Substitutions in a minibinder against a Cryptosporangium cupin domain-containing protein

The target was a cupin domain-containing protein from Cryptosporangium.

Target sequence: MLDYPEPYLLAPSALTPTALRERASSVVIDDAVLAALPVGGAVELRGNFLYDAWLVNLGPDAASDLHAHEAGYGAVAVVSGALRETRASRDGLDERVVLPGAAVTTRPGDTHRLTVEGAGAVAVYLASPPRGAAPRIVTSASAVPVVPAAAV

Starting minibinder: SIYDKLTEEEKKELIKKGEKGYENGDMSEFLKELNKISKKYGLSEDEAQILLVDLYDMIEDEVKARQ

The predicted pose of the binder on its target:
Amino acid sequence: MLDYPEPYLLAPSALTPTALRERASSVVIDDAVLAALPVGGAVELRGNFLYDAWLVNLGPDAASDLHAHEAGYGAVAVVSGALRETRASRDGLDERVVLPGAAVTTRPGDTHRLTVEGAGAVAVYLASPPRGAAPRIVTSASAVPVVPAAAV
Amino acid sequence: SIYDKLTEEEKKELIKKGEKGYENGDMSEFLKELNKISKKYGLSEDEAQILLVDLYDMIEDEVKARQ
Repeated sequence: MLDYPEPYLLAPSALTPTALRERASSVVIDDAVLAALPVGGAVELRGNFLYDAWLVNLGPDAASDLHAHEAGYGAVAVVSGALRETRASRDGLDERVVLPGAAVTTRPGDTHRLTVEGAGAVAVYLASPPRGAAPRIVTSASAVPVVPAAAV
Repeated sequence: SIYDKLTEEEKKELIKKGEKGYENGDMSEFLKELNKISKKYGLSEDEAQILLVDLYDMIEDEVKARQ
């Protein structure tokens, strides 16, 4: 709610998941940046005081946990290839494939895992507030299993 | 975009206050103007945050272009 009674001078410390997703999905990636990013590599994209952003080139065995240990919000938008999201739900685990043009988000305390669906993927990772570091990428064989989300 | 729906005067005022705040390290006047705009147009929190991020990029570009 933005109709504040008082004071009108408050600044947000983090973006909402919806705003973060919209920003993640709107990032335009220069073809030269894509061409220069090796598999397993990451490069920081333009960010600001509300979020940081990273472009990550994920090989077929790559996995990441989004927001498992963060006090903030996250978003991941697929640029090319596909990711598989495994997310904790009330009734266990849900899986879905995330294609180019789609994105996923998490809240503080949520856990989910992204693995590569197929031969590889390139994705934009945003964190709000800024994390100050590249997303943690591991191999899927060594990744910590996703557990159902706990109430925060 | 929500930015495109603003009047030219509103756009100019937001950018002006944003540039001053960026240069001075104090965005309080910019955020006050943004909250005024959000109330005028009935923006949701999500919509206001999207506008904020878009404005910040424009503000940063304007400041850097002058340097």

All structures and binding changes described here were predicted by computation, and none was checked by measurement.

The first variant, D46R, came out behind the starting design in the prediction. In the binder's third helix, D46 had hydrogen bonded to the target's T16 and T18 and packed against T18. Arginine is longer and cannot accept hydrogen bonds through its side chain, so it may have been a poor partner for these threonines, although the variant could not be placed reliably. The starting design remained the reference.

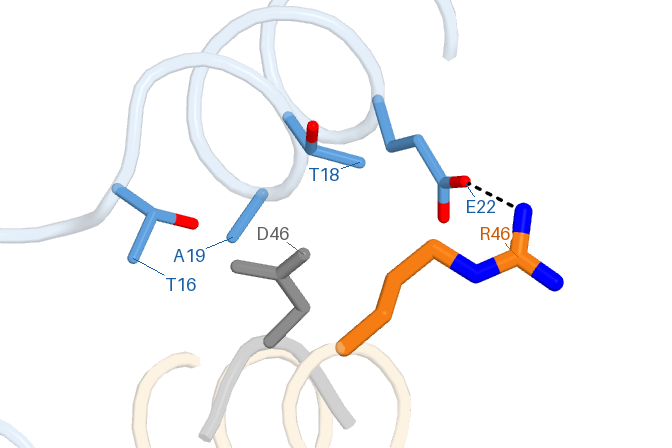
D46R is shown near the target's T16, T18, A19 and E22, with the old side chain in gray, the new one in orange and target residues in blue. The close-ups each come from a single predicted structure, whose polar contacts are dashed; some don't hold up in repeat predictions, and the text doesn't count them.

Combining E45F, Q49Y and Y56V in the third helix reduced predicted binding. Binder E45 had rested against target T16, Q49 had hydrogen bonded to A14 and T16, and Y56 had lain against the target's N48 and F49. With no dependable model of the new complex, the loss could not be assigned to any one substitution.

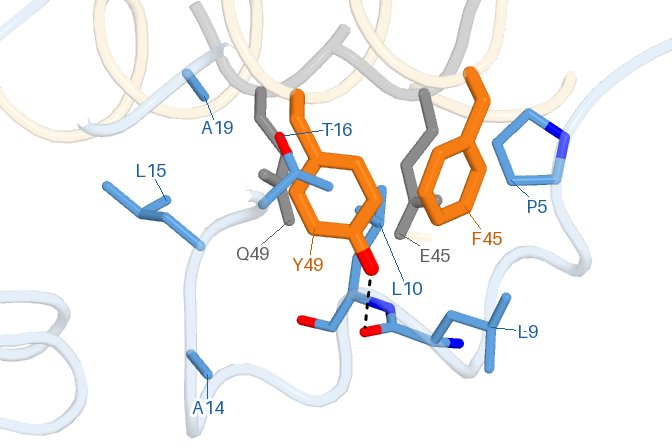
Q49Y and E45F are shown with target residues including L10, A14, L15 and T16.

Computed binding went down with A48V, L52G and D57T. Binder A48 had no steady contact, but L52 had packed against the target's P12 and L50, and D57 had formed salt bridges with its R23 and R46. Glycine removes a side chain and tends to weaken a helix, while threonine removes the charge. Either could have mattered, but the changes came together and the binding geometry was uncertain.

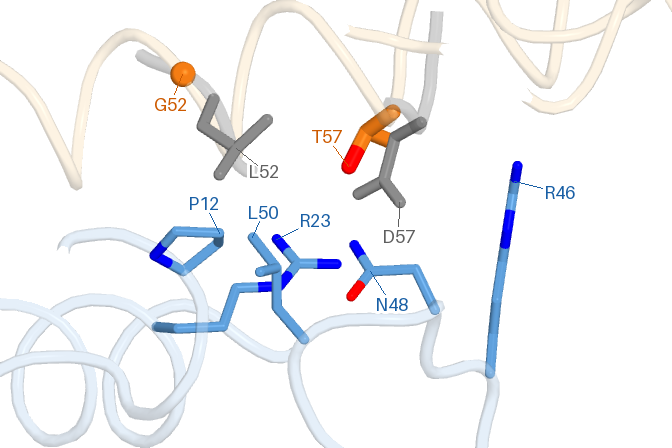
D57T and L52G are shown with the target's P12, R23, R46, N48 and L50.

L52F left predicted binding essentially unchanged. The leucine had touched target P12 and L50, whereas the phenylalanine touched F49 and L50. One hydrophobic contact seems to have been traded for another, and the reference kept its leucine.

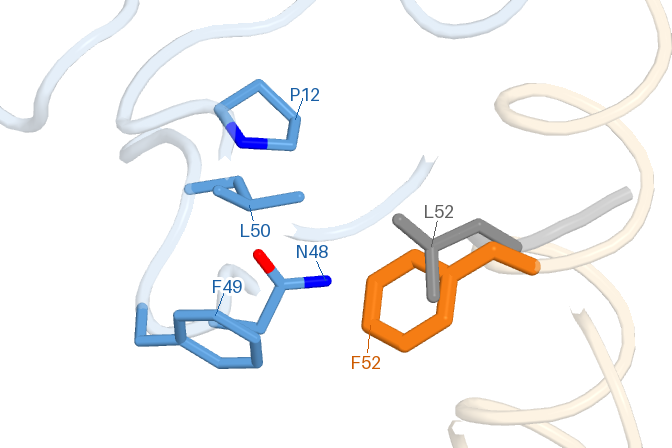
L52F is shown with the target's P12, N48, F49 and L50.

L31R, in the binder's second helix, was predicted to destabilize the complex. The leucine had only grazed target A11, and no trustworthy arrangement emerged for the arginine variant. So marginal a contact does not explain the loss.

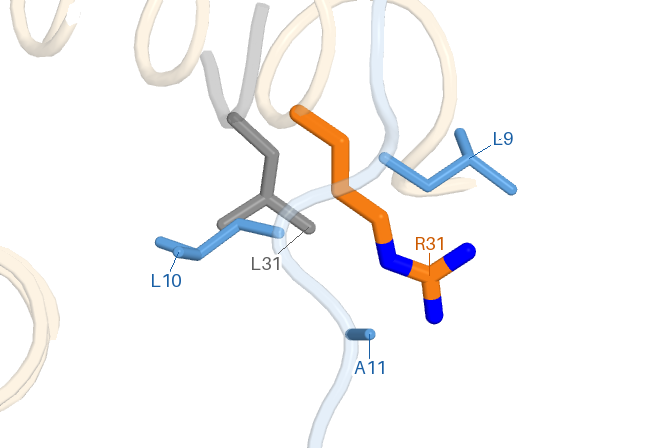
L31R is shown with the target's L9, L10 and A11.

K32Y came out about level with the reference in the prediction. In the second helix, the lysine had made no consistent contact, while the tyrosine reached the target's Y4. The added aromatic contact brought no evident benefit and was not carried forward.

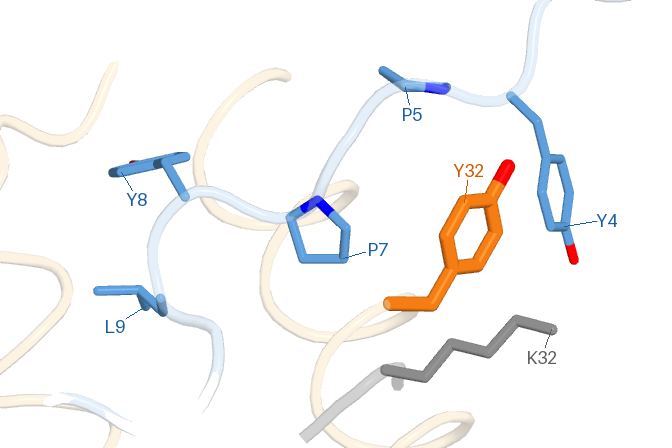
K32Y is shown with the target's Y4, P5, P7, Y8 and L9.

With I50Y, predicted binding was reduced. The isoleucine, in the third helix, had packed against A19 and E22 on a target helix. A tyrosine ring may be too bulky there, though the modelled placement was too uncertain to show this.

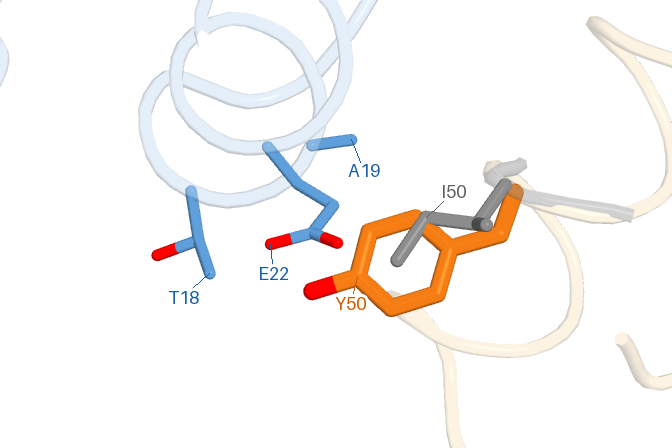
I50Y is shown with the target's T18, A19 and E22.

M27N improved predicted binding. The methionine, in the second helix, had no stable contact with the target, whereas the asparagine packed against F49 in a target loop. The shorter side chain may have settled more readily beside the ring. This variant became the reference.

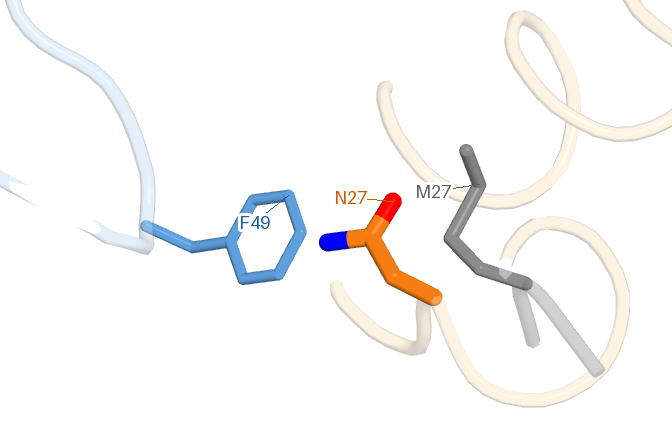
M27N is shown with the target's F49.

S28T, F30Y and Q49S together came out far ahead in the prediction. Binder positions 28 and 30, in the second helix, had no steady target contact before or after. Q49 had hydrogen bonded to the backbone of target A14 and to T16, and had packed against L15 and T16. Serine kept only the packing on T16 and the bond to its backbone.

The binder also shifted: its V53 and Y56 met target L50, and its D54 formed a salt bridge with R23. A smaller residue at 49 might have allowed this seating, but the variant could not separate the three substitutions. All were carried into the new reference.

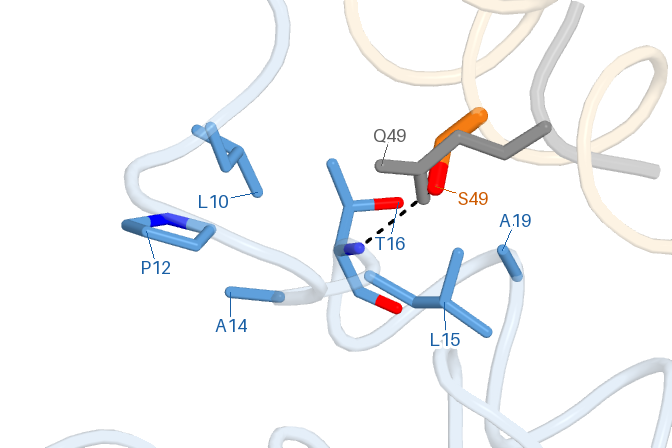
Q49S is shown with target residues including A14, L15, T16 and A19.

Y56F made computed binding drop sharply. The tyrosine had packed against the target's N48, F49 and L50, and phenylalanine retained only F49 and L50. The binder moved, losing the contacts of its L31 with F49, V53 with L50 and D54 with R23. Since the two side chains differ only by a hydroxyl, that group probably helped position the binder beside the polar N48.

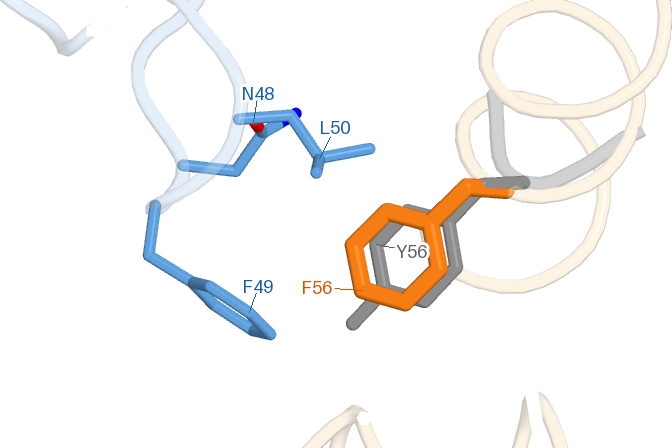
Y56F is shown with the target's N48, F49 and L50.

L43Y, in the loop before the binder's third helix, was predicted to destabilize the complex greatly. Neither side chain touched the target consistently. Elsewhere, binder L31 moved from target F49 to P12, K39 met Y8, and the salt bridge from D54 to R23 disappeared. The effect was presumably indirect, perhaps through the packing of the binder's own helices.

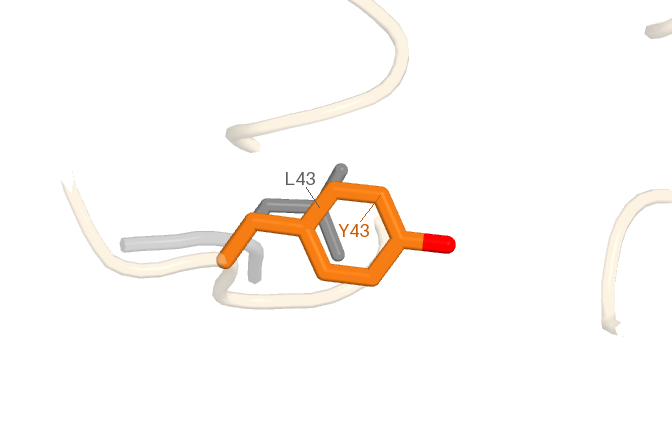
L43Y is shown, with no target residue close enough to be drawn.

Predicted binding was much reduced by D54Q. The aspartate, in the third helix, had paired with target R23 while lying close to the like-charged E22. Neutral glutamine merely brushed E22, and binder D57 also lost its packing and salt bridge with R46. The attraction to R23 apparently outweighed any repulsion from E22.

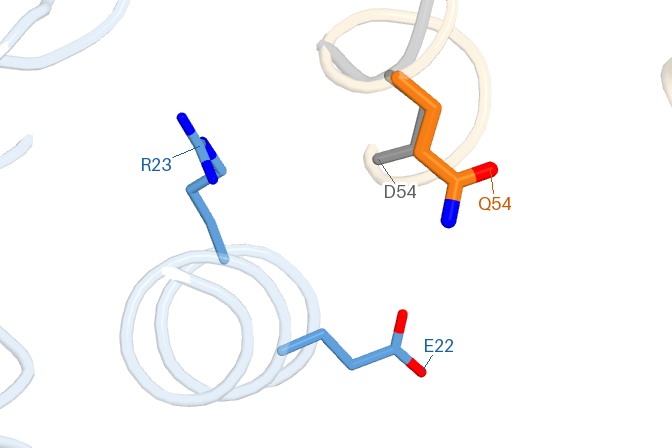
D54Q is shown with the target's E22 and R23.

I50V made little difference to computed binding. Isoleucine and valine both packed against target A19, and binder L34 picked up a contact with L10. A slightly smaller branched side chain seemed adequate here, but the reference kept isoleucine.

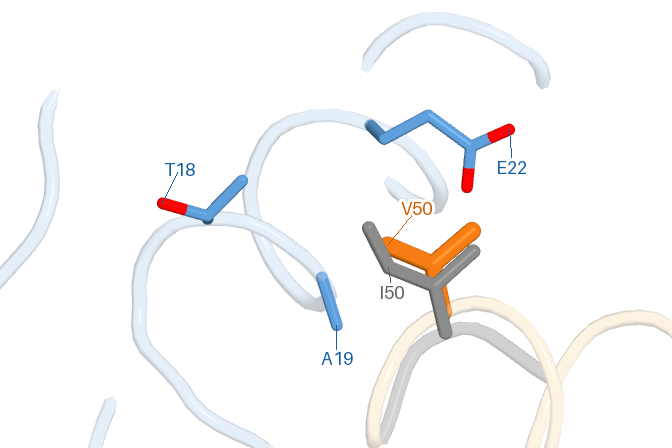
I50V is shown with the target's T18, A19 and E22.

The variant with I15K, E45D and S49Q fell far behind in the prediction. Binder position 15, in the first helix, had no steady target contact in either form. Shortening E45 to aspartate lost its contact with target T16, while glutamine at 49 added packing on L15 and another hydrogen bond to T16. The binder shifted, bringing its L31, N35 and E60 against the target's A11, L10 and N48, respectively. These gains did not account for the decline, and no single substitution could be blamed.

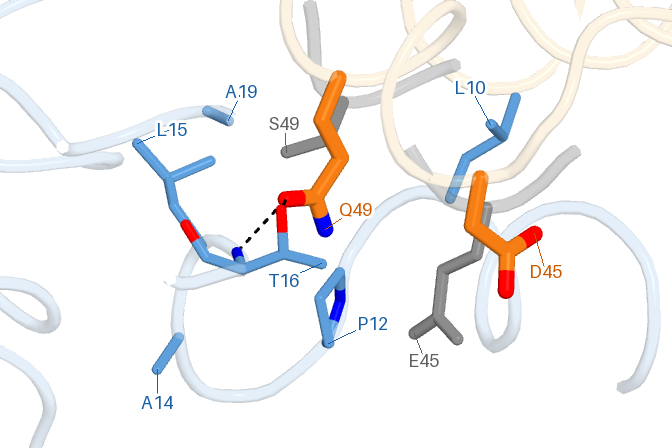
S49Q and E45D are shown with target residues including A14, L15 and T16.

Computed binding went up with D57L. The aspartate had formed salt bridges with target R23 and R46 and hydrogen bonds with N48 and Y51. Leucine instead packed against both arginines, with a backbone hydrogen bond to R46. Binder E45 gained a contact with Y8, while Y56 lost one with L50. Arginine has a long hydrocarbon stem, and covering it with leucine may have been more favorable than stripping water from an aspartate. This variant became the reference.

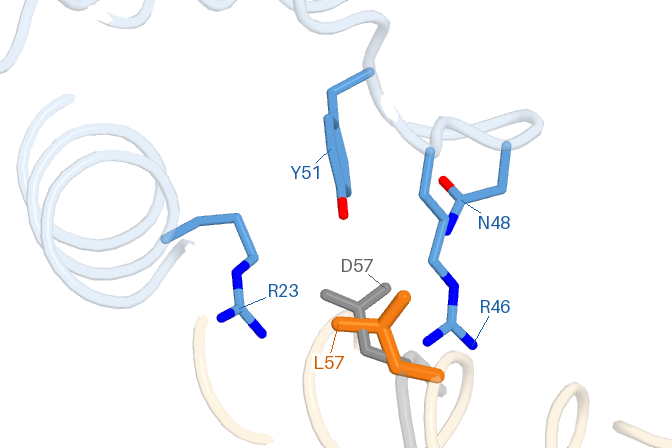
D57L is shown with the target's R23, R46, N48 and Y51.

S49Q on its own was predicted to destabilize the complex strongly. Serine had packed against target T16 and bonded to its backbone. Glutamine kept that bond, added others to A14 and T16, and packed against L15. Elsewhere, binder V53 gained R23 but lost L50, E45 lost Y8, and L57 lost its backbone bond to R46. The longer side chain seemed to make local bonds at the expense of the overall fit, suggesting that serine had contributed to the earlier gain from three substitutions.

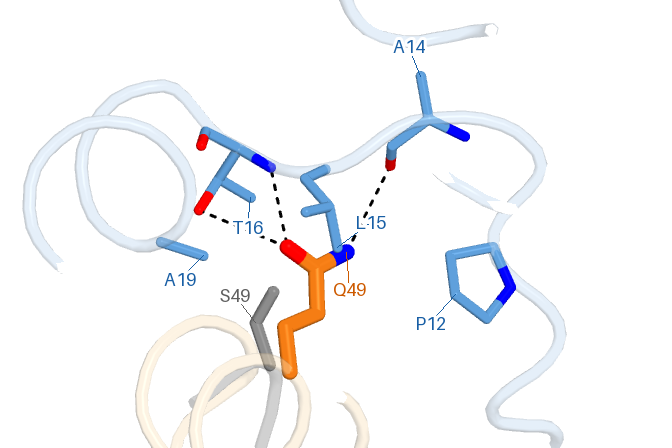
S49Q is shown with the target's P12, A14, L15, T16 and A19.

I50Y, made on the current reference, greatly reduced predicted binding. Tyrosine kept the isoleucine's contacts with target A19 and E22 and also reached T18, but binder D46 lost its hydrogen bond to T18. The ring may have crowded out its neighbor, consistent with the earlier loss for tyrosine and the tolerance of valine.

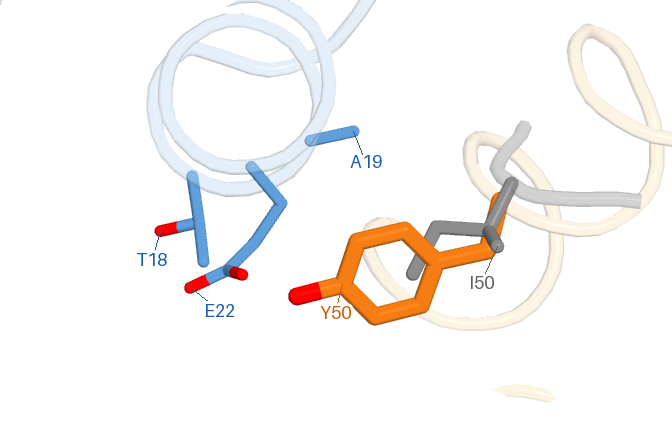
I50Y is shown with the target's T18, A19 and E22.

N27K, S49Q and L57D together came out far behind in the prediction. Lysine at 27 touched target F49 as asparagine had, and glutamine at 49 again bonded to A14 and T16. Aspartate at 57 formed a salt bridge with R23 but lacked leucine's backbone bond to R46. Binder L52 gained F49, while L31 lost F49, V53 lost L50 and Y56 lost N48. S49Q alone had already caused a large predicted loss, so the shares of the other two substitutions remained unclear.

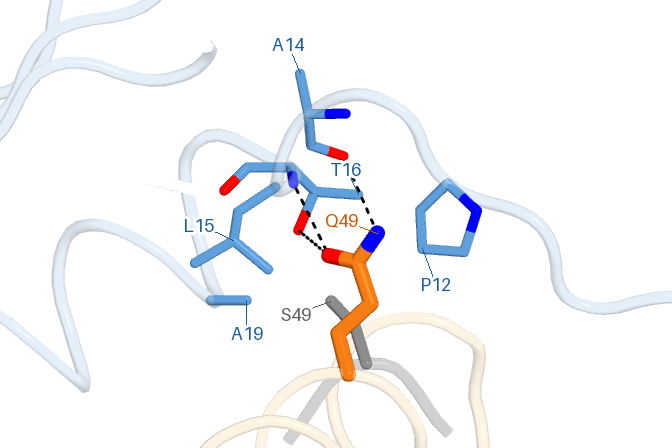
S49Q from this combination is shown with the target's P12, A14, L15, T16 and A19.

The best design carried M27N, S28T, F30Y, Q49S and D57L. It came out far ahead of the starting minibinder in the prediction, with a confidently modelled interface.

Final minibinder: SIYDKLTEEEKKELIKKGEKGYENGDNTEYLKELNKISKKYGLSEDEASILLVDLYLMIEDEVKARQ

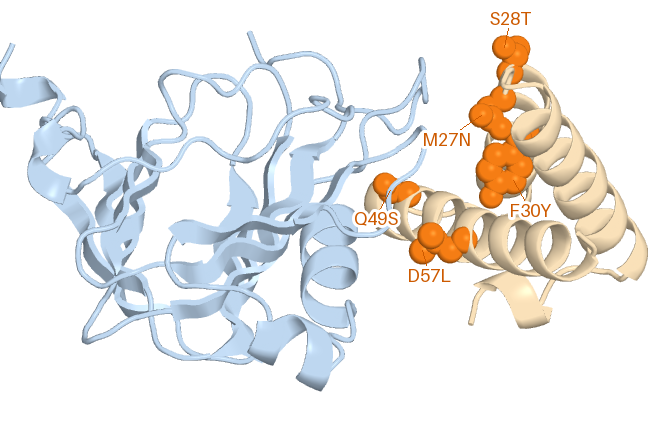
The final complex is shown with the target in pale blue, the binder in pale orange and the side chains that differ from the start as orange spheres.

The predictions favor a binder whose third helix carries most of the interface. Along the target's T16 to E22, they favor aspartate at binder position 46 for hydrogen bonding, a small serine at 49, and isoleucine or valine at 50. Against the target's N48 to Y51, the preferred surface has leucine or phenylalanine at 52 and tyrosine at 56, with V53 between them and N27 and L31 from the second helix resting on F49. Around the target's R23 and R46, the predictions favor a negative charge at 54 and leucine at 57, while E60 and D61, which were never varied, form salt bridges with R46.

Predicted binding argues against arginine at binder position 31 or 46, tyrosine at 43 or 50, glutamine at 49 or 54, and removal of the hydroxyl at 56. An added contact or hydrogen bond was often no advantage, and the predictions favor side chains that let the rest of the interface stay in place.